# A minibinder interface on mouse ANP32C

A helical leucine of the target, surrounded by binder side chains, distinguished this site on mouse putative acidic leucine-rich nuclear phosphoprotein 32 family member C. Variants of an 85-residue minibinder were ranked against it. All structures and binding effects were computed, not measured, and may be mistaken.

Target sequence: MEMDKQIYLELWNRTPSDVKELVLDSCKSIEGKIEGLTDEFEELEFLSTINVGLTFISNLPKLNKLKKLELSENRISGDLEVLAEKCPNLKHLNLSGNKIKDLSTIELLKKLENLKSLDLFNC

Starting binder: SPKFYIRNINFDESADELESIISKLPKKSKLAALYKIVLLLVYRSQGRLKDREKILEELIEIIKNGPYPALVRAFREKLEEVKSQ

Backbone model:
């Protein structure tokens, strides 16, 4: 199912500002980006997009309350500094099964000053 | 080709496993540098200033002659900052 359609179904009779957790695992990203997510999800604490075909995350909206982000099994290779800008309070980050190999790219994770756990397995 | 073997590194708990893996790698390998950058994040979270100093010195030695001059400068600046604390 396409990612934006799955978000619509997950909302059911709720508004975006009512949603604290969003699981979009195995959905289809059409353009390799996060699709259908807006800054209206202001209360979002957990986002999971495992195996959706992501290549970049630079279009993430501002998610000030996001604590946990699951991005495993995608095709992400860079642009990780955007996480500090868009998800400043992030504590748990899973990037396992992506294409992250560069020393400078990994070092940018220092900008996530609240980070408490990290998974880079099989990158 | 394997890159990182460790799953779910908890910054409050997992320095020993990272240290053990690093000890089995060639000291100046790129893979050792990758694990050491992650270990820096763990030591920062734990407030382990002397361990951060040691790892920064080791990272500089691994990468100083490689294609990362901006990263070397960043590590040298951070090392001086940590020493002044």
């Amino acid at each position: 199912m396409e990612m934006d359609k799955q978000i619509y179904l997950e909302l059911w009779n709720r508004t975006p500002s009512d949603v604290k957790e969003l699981v979009l695992d195995s959905c289809k990203s059409i353009e390799g980006k996060i699709e259908g997510l807006t800054d209206e999800f202001e209360e979002l604490e957990f986002l999971s997009t495992i195996n959706v075909g992501l290549t970049f995350i630079s279009n993430l909206p501002k998610l000030n309350k996001l604590k946990k982000l699951e991005l495993s099994e995608n095709r992400i290779s860079g642009d990780l500094e955007v996480l500090a800008e868009k998800c400043p309070n992030l504590k748990h980050l899973n990037l396992s099964g992506n294409k992250i190999k560069d020393l400078s790219t990994i070092e940018l994770l220092k900008k996530l000053e609240n980070l408490k756990s990290l998974d880079l397995f099989n990158c | 080709s394997p890159k990182f073997y460790i799953r779910n590194i908890n910054f409050d708990e997992s320095a020993d496993e990272l240290e053990s893996i690093i000890s089995k790698l060639p000291k100046k390998s790129k893979l050792a540098a990758l694990y050491k950058i992650v270990l820096l994040l763990v030591y920062r979270s734990q407030g382990r200033l002397k361990d951060r100093e040691k790892i920064l010195e080791e990272l500089i030695e691994i990468i100083k002659n490689g294609p990362y001059p901006a990263l070397v400068r960043a590590f040298r600046e951070k090392l001086e900052e940590v020493k002044s604390q």

That leucine, Leu103, lay with Ile106, Glu107 and Lys110 against the binder's second and fourth helices. Alongside, the binder's N-terminal loop made backbone hydrogen bonds along the target's edge from Lys116 to Asn122. Residues numbered 100 or above belong to the target, and lower numbers to the binder unless stated otherwise. Each candidate was built on the current lead, initially the starting design.

## The surroundings of target Leu103

As a variant of the starting design, Tyr68Asn was predicted to be a weaker binder. The loop tyrosine had hydrogen-bonded to Asp102 and rested on Leu103, whereas asparagine only grazed Ser104. These losses may have contributed, but did not establish that the position required tyrosine. The edit was dropped.

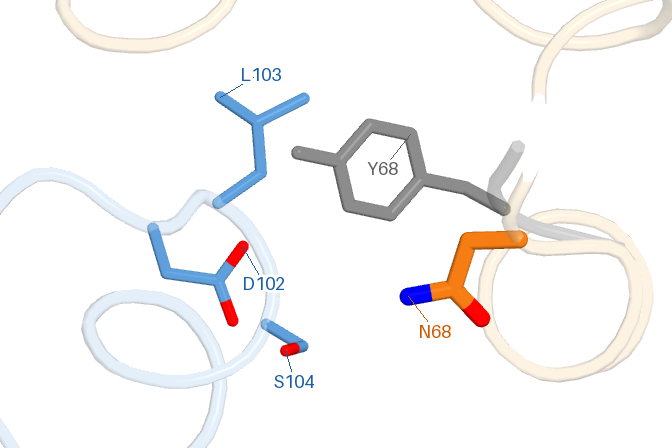
Tyr68Asn beside target Asp102, Leu103 and Ser104, with the old side chain gray, the new one orange and target residues blue. These views use one predicted model apiece and draw its polar contacts as dashes; the text goes by what most predictions agree on, which may be fewer bonds.

Carrying Phe4Met, Asn10Asp and Leu34Arg, the candidate was expected to bind more strongly than the current lead, and replaced it. In the loop, Met4 kept Leu120 and the backbone bond to Asn122 but lost Ile106, while position 10 remained marginal. On helix 2, the longer Arg34 retained Leu103, reached Ile106 and hydrogen-bonded to the Lys101 backbone. No edit could be credited individually.

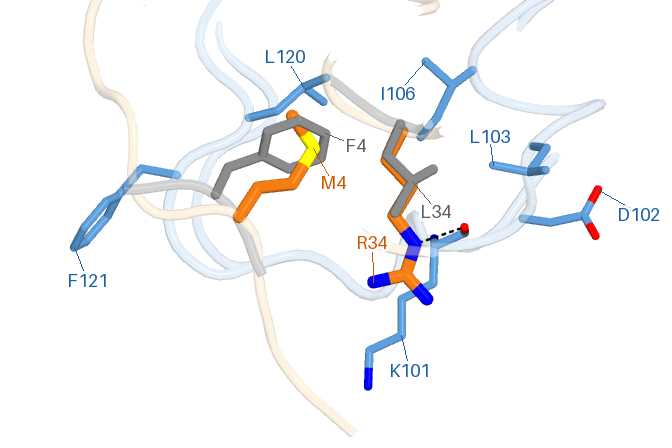
Phe4Met and Leu34Arg with target Lys101, Leu103, Ile106 and Leu120.

Arg34Met, Ile37Val and Tyr68Asp together, set against the current lead, were computed to be equivalent. Met34 gave up Lys101, Val37 left Leu103, and Asp68 lost Asp102 and Leu103. Lys30 took over the bond to the Lys101 backbone and Leu71 met Ser104, perhaps compensating. The lead was retained.

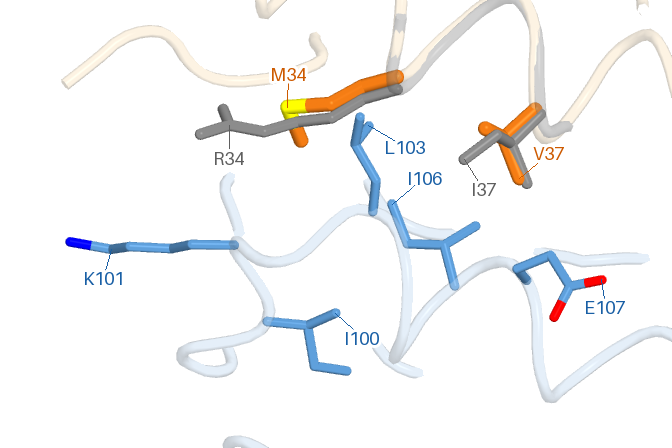
Arg34Met and Ile37Val with target Lys101, Leu103, Ile106 and Glu107.

## The N-terminal loop and neighbouring helix

With Met4Leu, Ile9Ser and Ala33Trp, predicted binding was severely impaired relative to the current lead. Met4 had contacted Leu120, Ile9 the Leu118 backbone, and Ala33 of helix 2 Leu103. The rejected candidate could not be placed reliably, so its contacts offered no explanation.

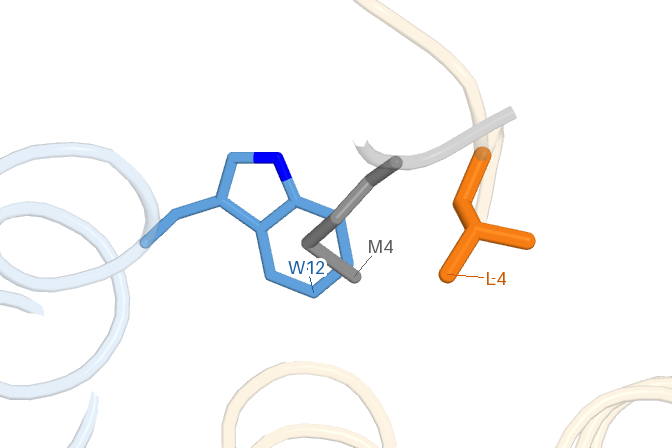
Met4Leu near target Trp12, with the old binder laid onto the new pose.

Modelled affinity after Leu41Tyr stood far below that of the current lead. The helix 2 leucine had nestled against Leu109 and Lys110. A larger, hydroxyl-bearing ring may not have fitted there, although no trustworthy pose emerged to confirm this.

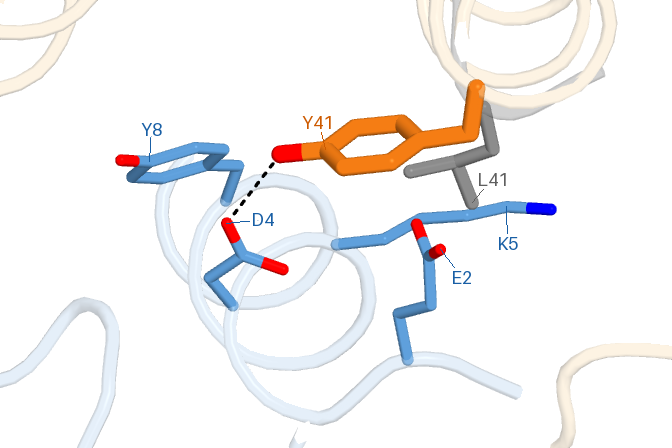
Leu41Tyr near target Glu2, Asp4, Lys5 and Tyr8, with the old binder laid onto the new pose.

The next candidate combined Tyr5Val, Phe11Trp and Tyr68Phe, and the predicted outcome was a steep decline. Tyr5 had leaned on Phe121, Phe11 had covered Leu115, Lys116 and Leu118, and Tyr68 had bonded to Asp102. The new arrangement was uncertain, and the effects could not be separated.

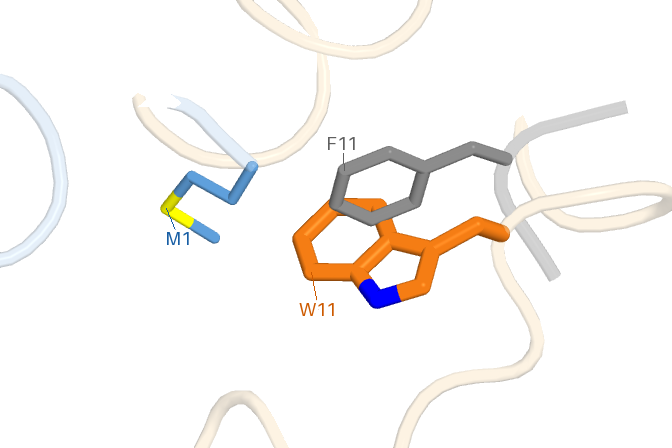
Phe11Trp near target Met1, with the old binder laid onto the new pose.

As a variant of the current lead, the combination of Ile6Phe, Ile9Val and Phe11Leu was computed to bind far more weakly. All three lay in the loop, where Ile9 and Phe11 had paired with the backbone of Leu118 and Lys116. That pairing may have been disturbed, but the pose was too doubtful to tell.

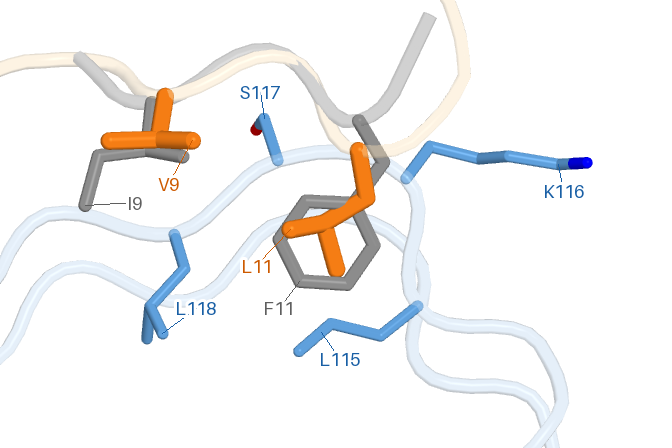
Phe11Leu and Ile9Val with target Leu115, Lys116, Ser117 and Leu118.

Carrying Ile9Val alone, the binder was expected to be much weaker than the current lead. The backbone bond to Leu118 survived, while contacts shifted elsewhere and Arg34 lost Lys101. Local contacts did not explain so large a penalty; isoleucine's extra carbon may have helped to seat the loop. None of these candidates was carried forward.

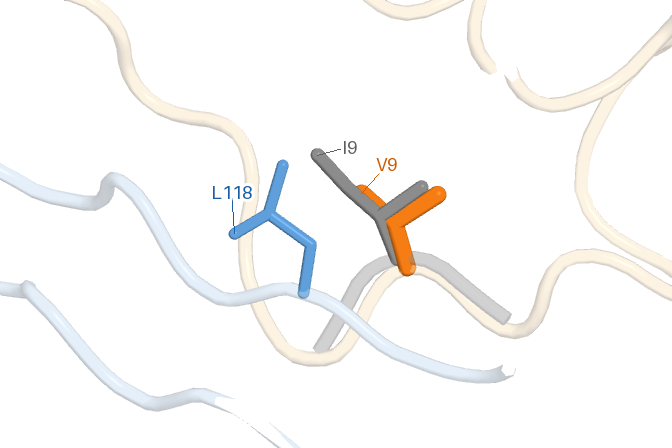
Ile9Val with target Leu118.

## The helical face and the strand edge

Tyr68Thr, compared with the current lead, was modelled as weaker and set aside. Like asparagine, threonine merely brushed Ser104 and lost Asp102 and Leu103, suggesting that small, neutral polar residues substituted poorly here.

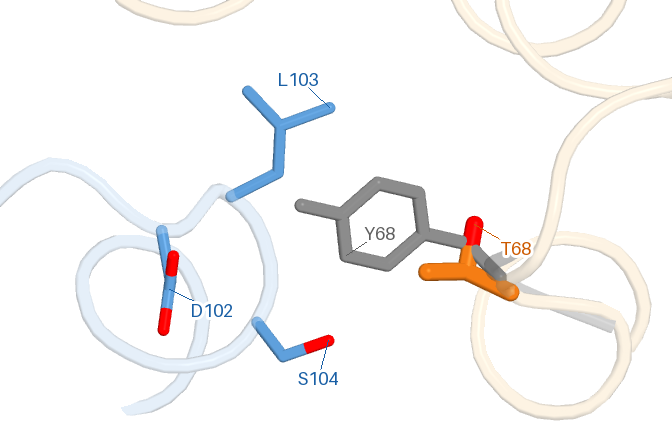
Tyr68Thr with target Asp102, Leu103 and Ser104.

With Ile37Val, the binder was essentially unchanged in predicted binding, and the lead stood. Valine lost Leu103 but still lay against Ile106 and Glu107, apparently enough nonpolar contact for this helix 2 position. Elsewhere, Arg7 gained a salt bridge to Asp119 and Lys78 approached the like-charged Lys110.

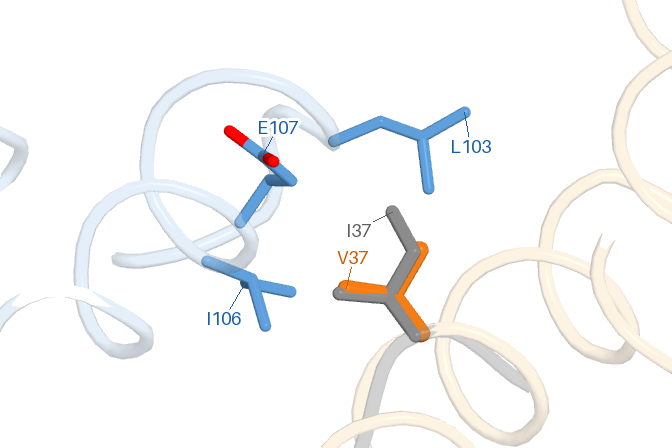
Ile37Val with target Leu103, Ile106 and Glu107.

Computed affinity after Met4Ile fell far below that of the current lead. Methionine had touched Leu120 while its backbone paired with Asn122. Branching close to the backbone may have hindered this arrangement, though the discarded candidate gave no dependable structure.

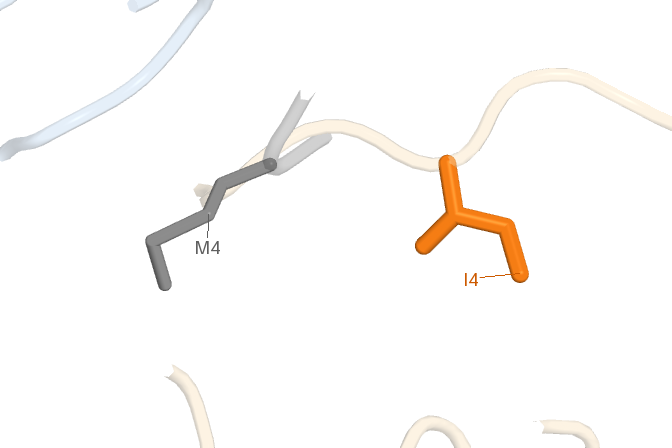
Met4Ile, with the old binder laid onto the new pose and no target residue near enough to draw.

Tyr5Ser came next, and the predicted outcome was no appreciable change. Serine barely reached Phe121, on which tyrosine had rested, so the aromatic ring appeared dispensable. The edit was not adopted.

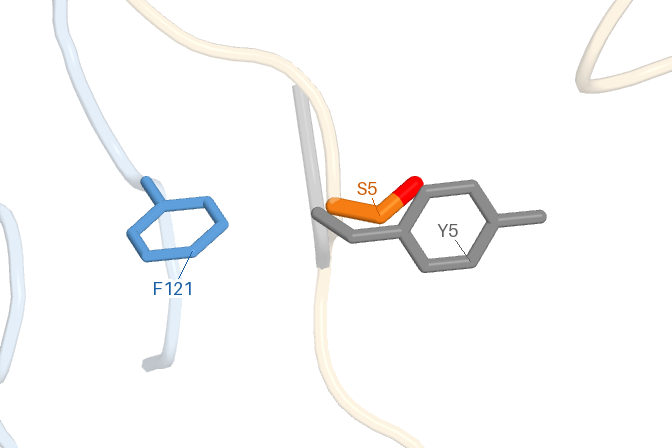
Tyr5Ser with target Phe121.

As a variant of the current lead, Ile6Trp was predicted to be a far weaker binder and was rejected. Isoleucine had only skimmed Asp119 to Phe121. Tryptophan pressed on Leu118, Asn8 and Asp12 gained polar contacts, and Arg7 left Phe121. The bulky ring may have displaced the loop at a cost exceeding those gains.

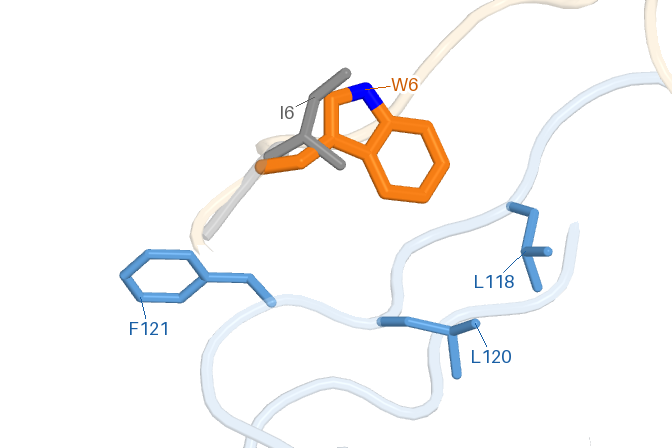
Ile6Trp with target Leu118, Leu120 and Phe121.

Carrying Ile37Gln, the candidate was expected to bind much more weakly than the current lead. Glutamine hydrogen-bonded to Glu107 and the Leu103 backbone, while Arg34 lost its bond to Lys101. Since valine was tolerated, burying a polar amide beside Leu103 and Ile106 was the likelier fault. Isoleucine stayed.

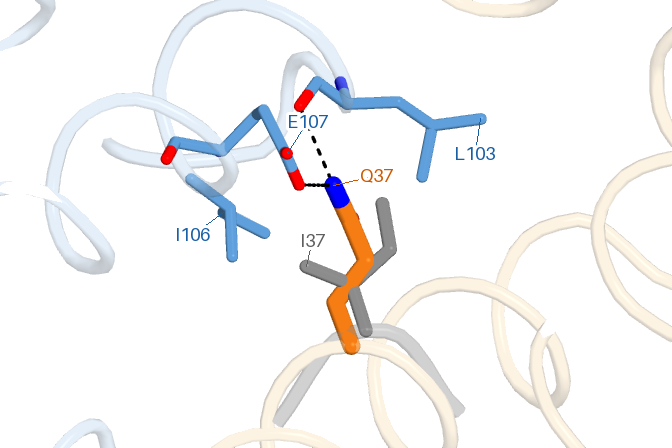
Ile37Gln with target Leu103, Ile106 and Glu107.

## The margins of the interface

Tyr5Lys, set against the current lead, was computed to be stronger and was carried forward. Lysine preserved the contact with Phe121 and added a hydrogen bond to Asn122. Its long carbon chain and polar tip plausibly offered a combination that neither tyrosine nor serine had supplied.

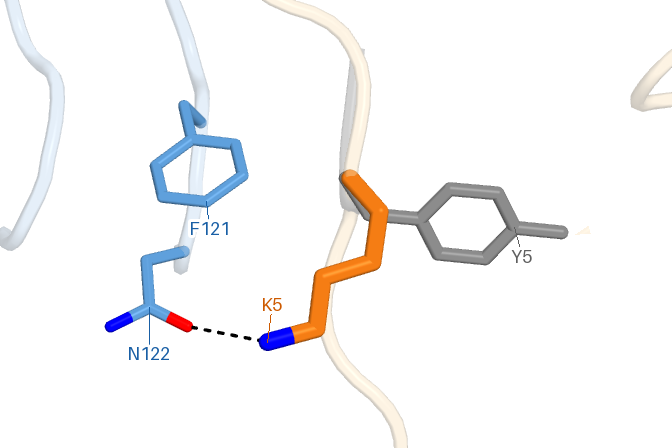
Tyr5Lys with target Phe121 and Asn122.

With Ser45His, the binder was slightly improved in modelled binding and became the current lead. On helix 2, serine had made no consistent target contact, whereas histidine just reached Leu115 and Lys116. This modest extra coverage may account for the gain.

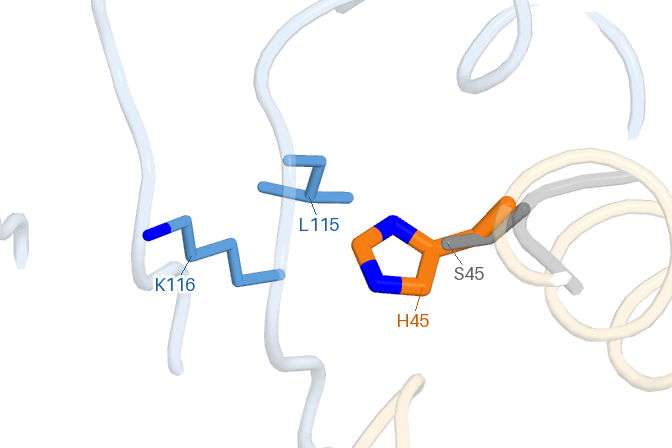
Ser45His with target Leu115 and Lys116.

Predicted affinity after Tyr68Asp stood level with that of the current lead, which kept tyrosine. Aspartate lost Asp102 and Leu103, and Leu71 settled on Ser104. Asparagine had done much the same yet fared worse, so the contacts did not explain this tolerance.

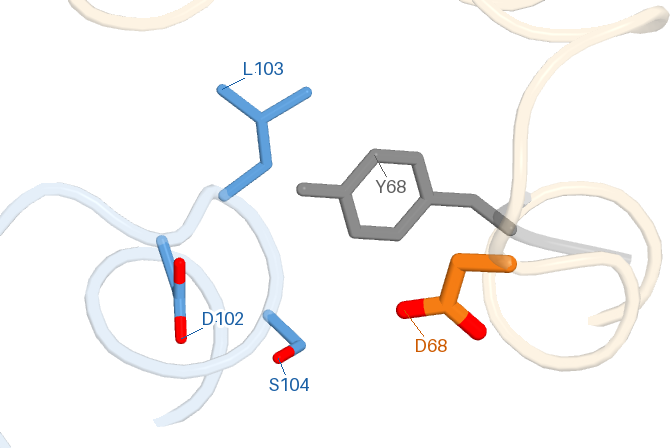
Tyr68Asp with target Asp102, Leu103 and Ser104.

Lys78Glu was introduced on helix 4, and the computed outcome was a slight improvement, which was kept. Lysine had lacked a steady partner, and glutamate sat near the like-charged Glu107. Meanwhile Arg44 exchanged its bond to the Lys110 backbone for a salt bridge with Glu107, though it neared the charge of Lys110. The bridge may have helped, but the evidence was mixed.

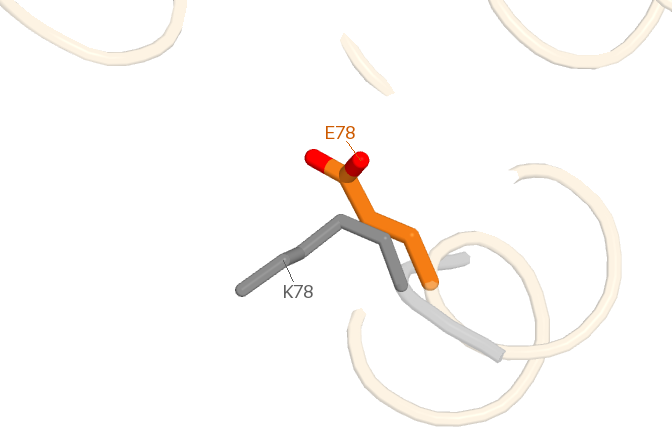
Lys78Glu, with no target residue near enough to draw.

## The interface as a whole

The best design carried Phe4Met, Tyr5Lys, Asn10Asp, Leu34Arg, Ser45His and Lys78Glu, and its predicted binding far exceeded that of the start.

Final binder: SPKMKIRNIDFDESADELESIISKLPKKSKLAARYKIVLLLVYRHQGRLKDREKILEELIEIIKNGPYPALVRAFREELEEVKSQ

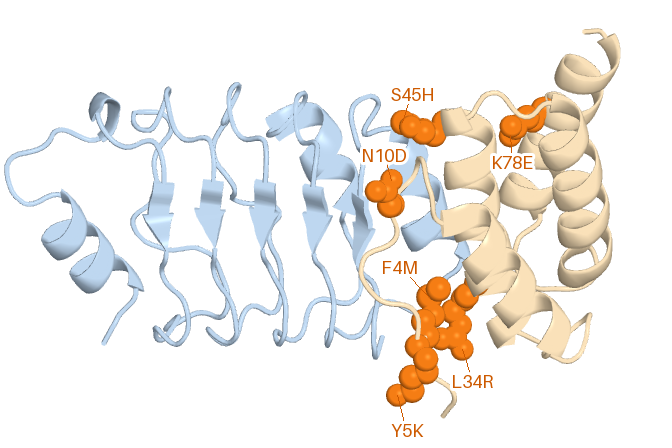
The final complex, with the target pale blue, the binder pale orange and side chains that differ from the start as orange spheres.

The predictions favored a loop paired along target Lys116 to Asn122, with methionine at position 4, lysine at 5, isoleucine at 6 and 9, and phenylalanine at 11, although the last was varied only in combinations. Against the target's helical face, they favored isoleucine or valine at 37 and leucine at 41. Arginine served at 34, as did methionine in one combination, and position 68 accepted tyrosine or aspartate. Histidine at 45 and glutamate at 78 brought small gains.

They disfavored isoleucine at 4, valine at 9, large aromatics at 6 or 41, a polar amide at 37, and asparagine or threonine at 68. Overall, modelled binding seemed to depend more on closely fitting nonpolar side chains at the centre than on extra hydrogen bonds there, with polar additions better suited to the margins.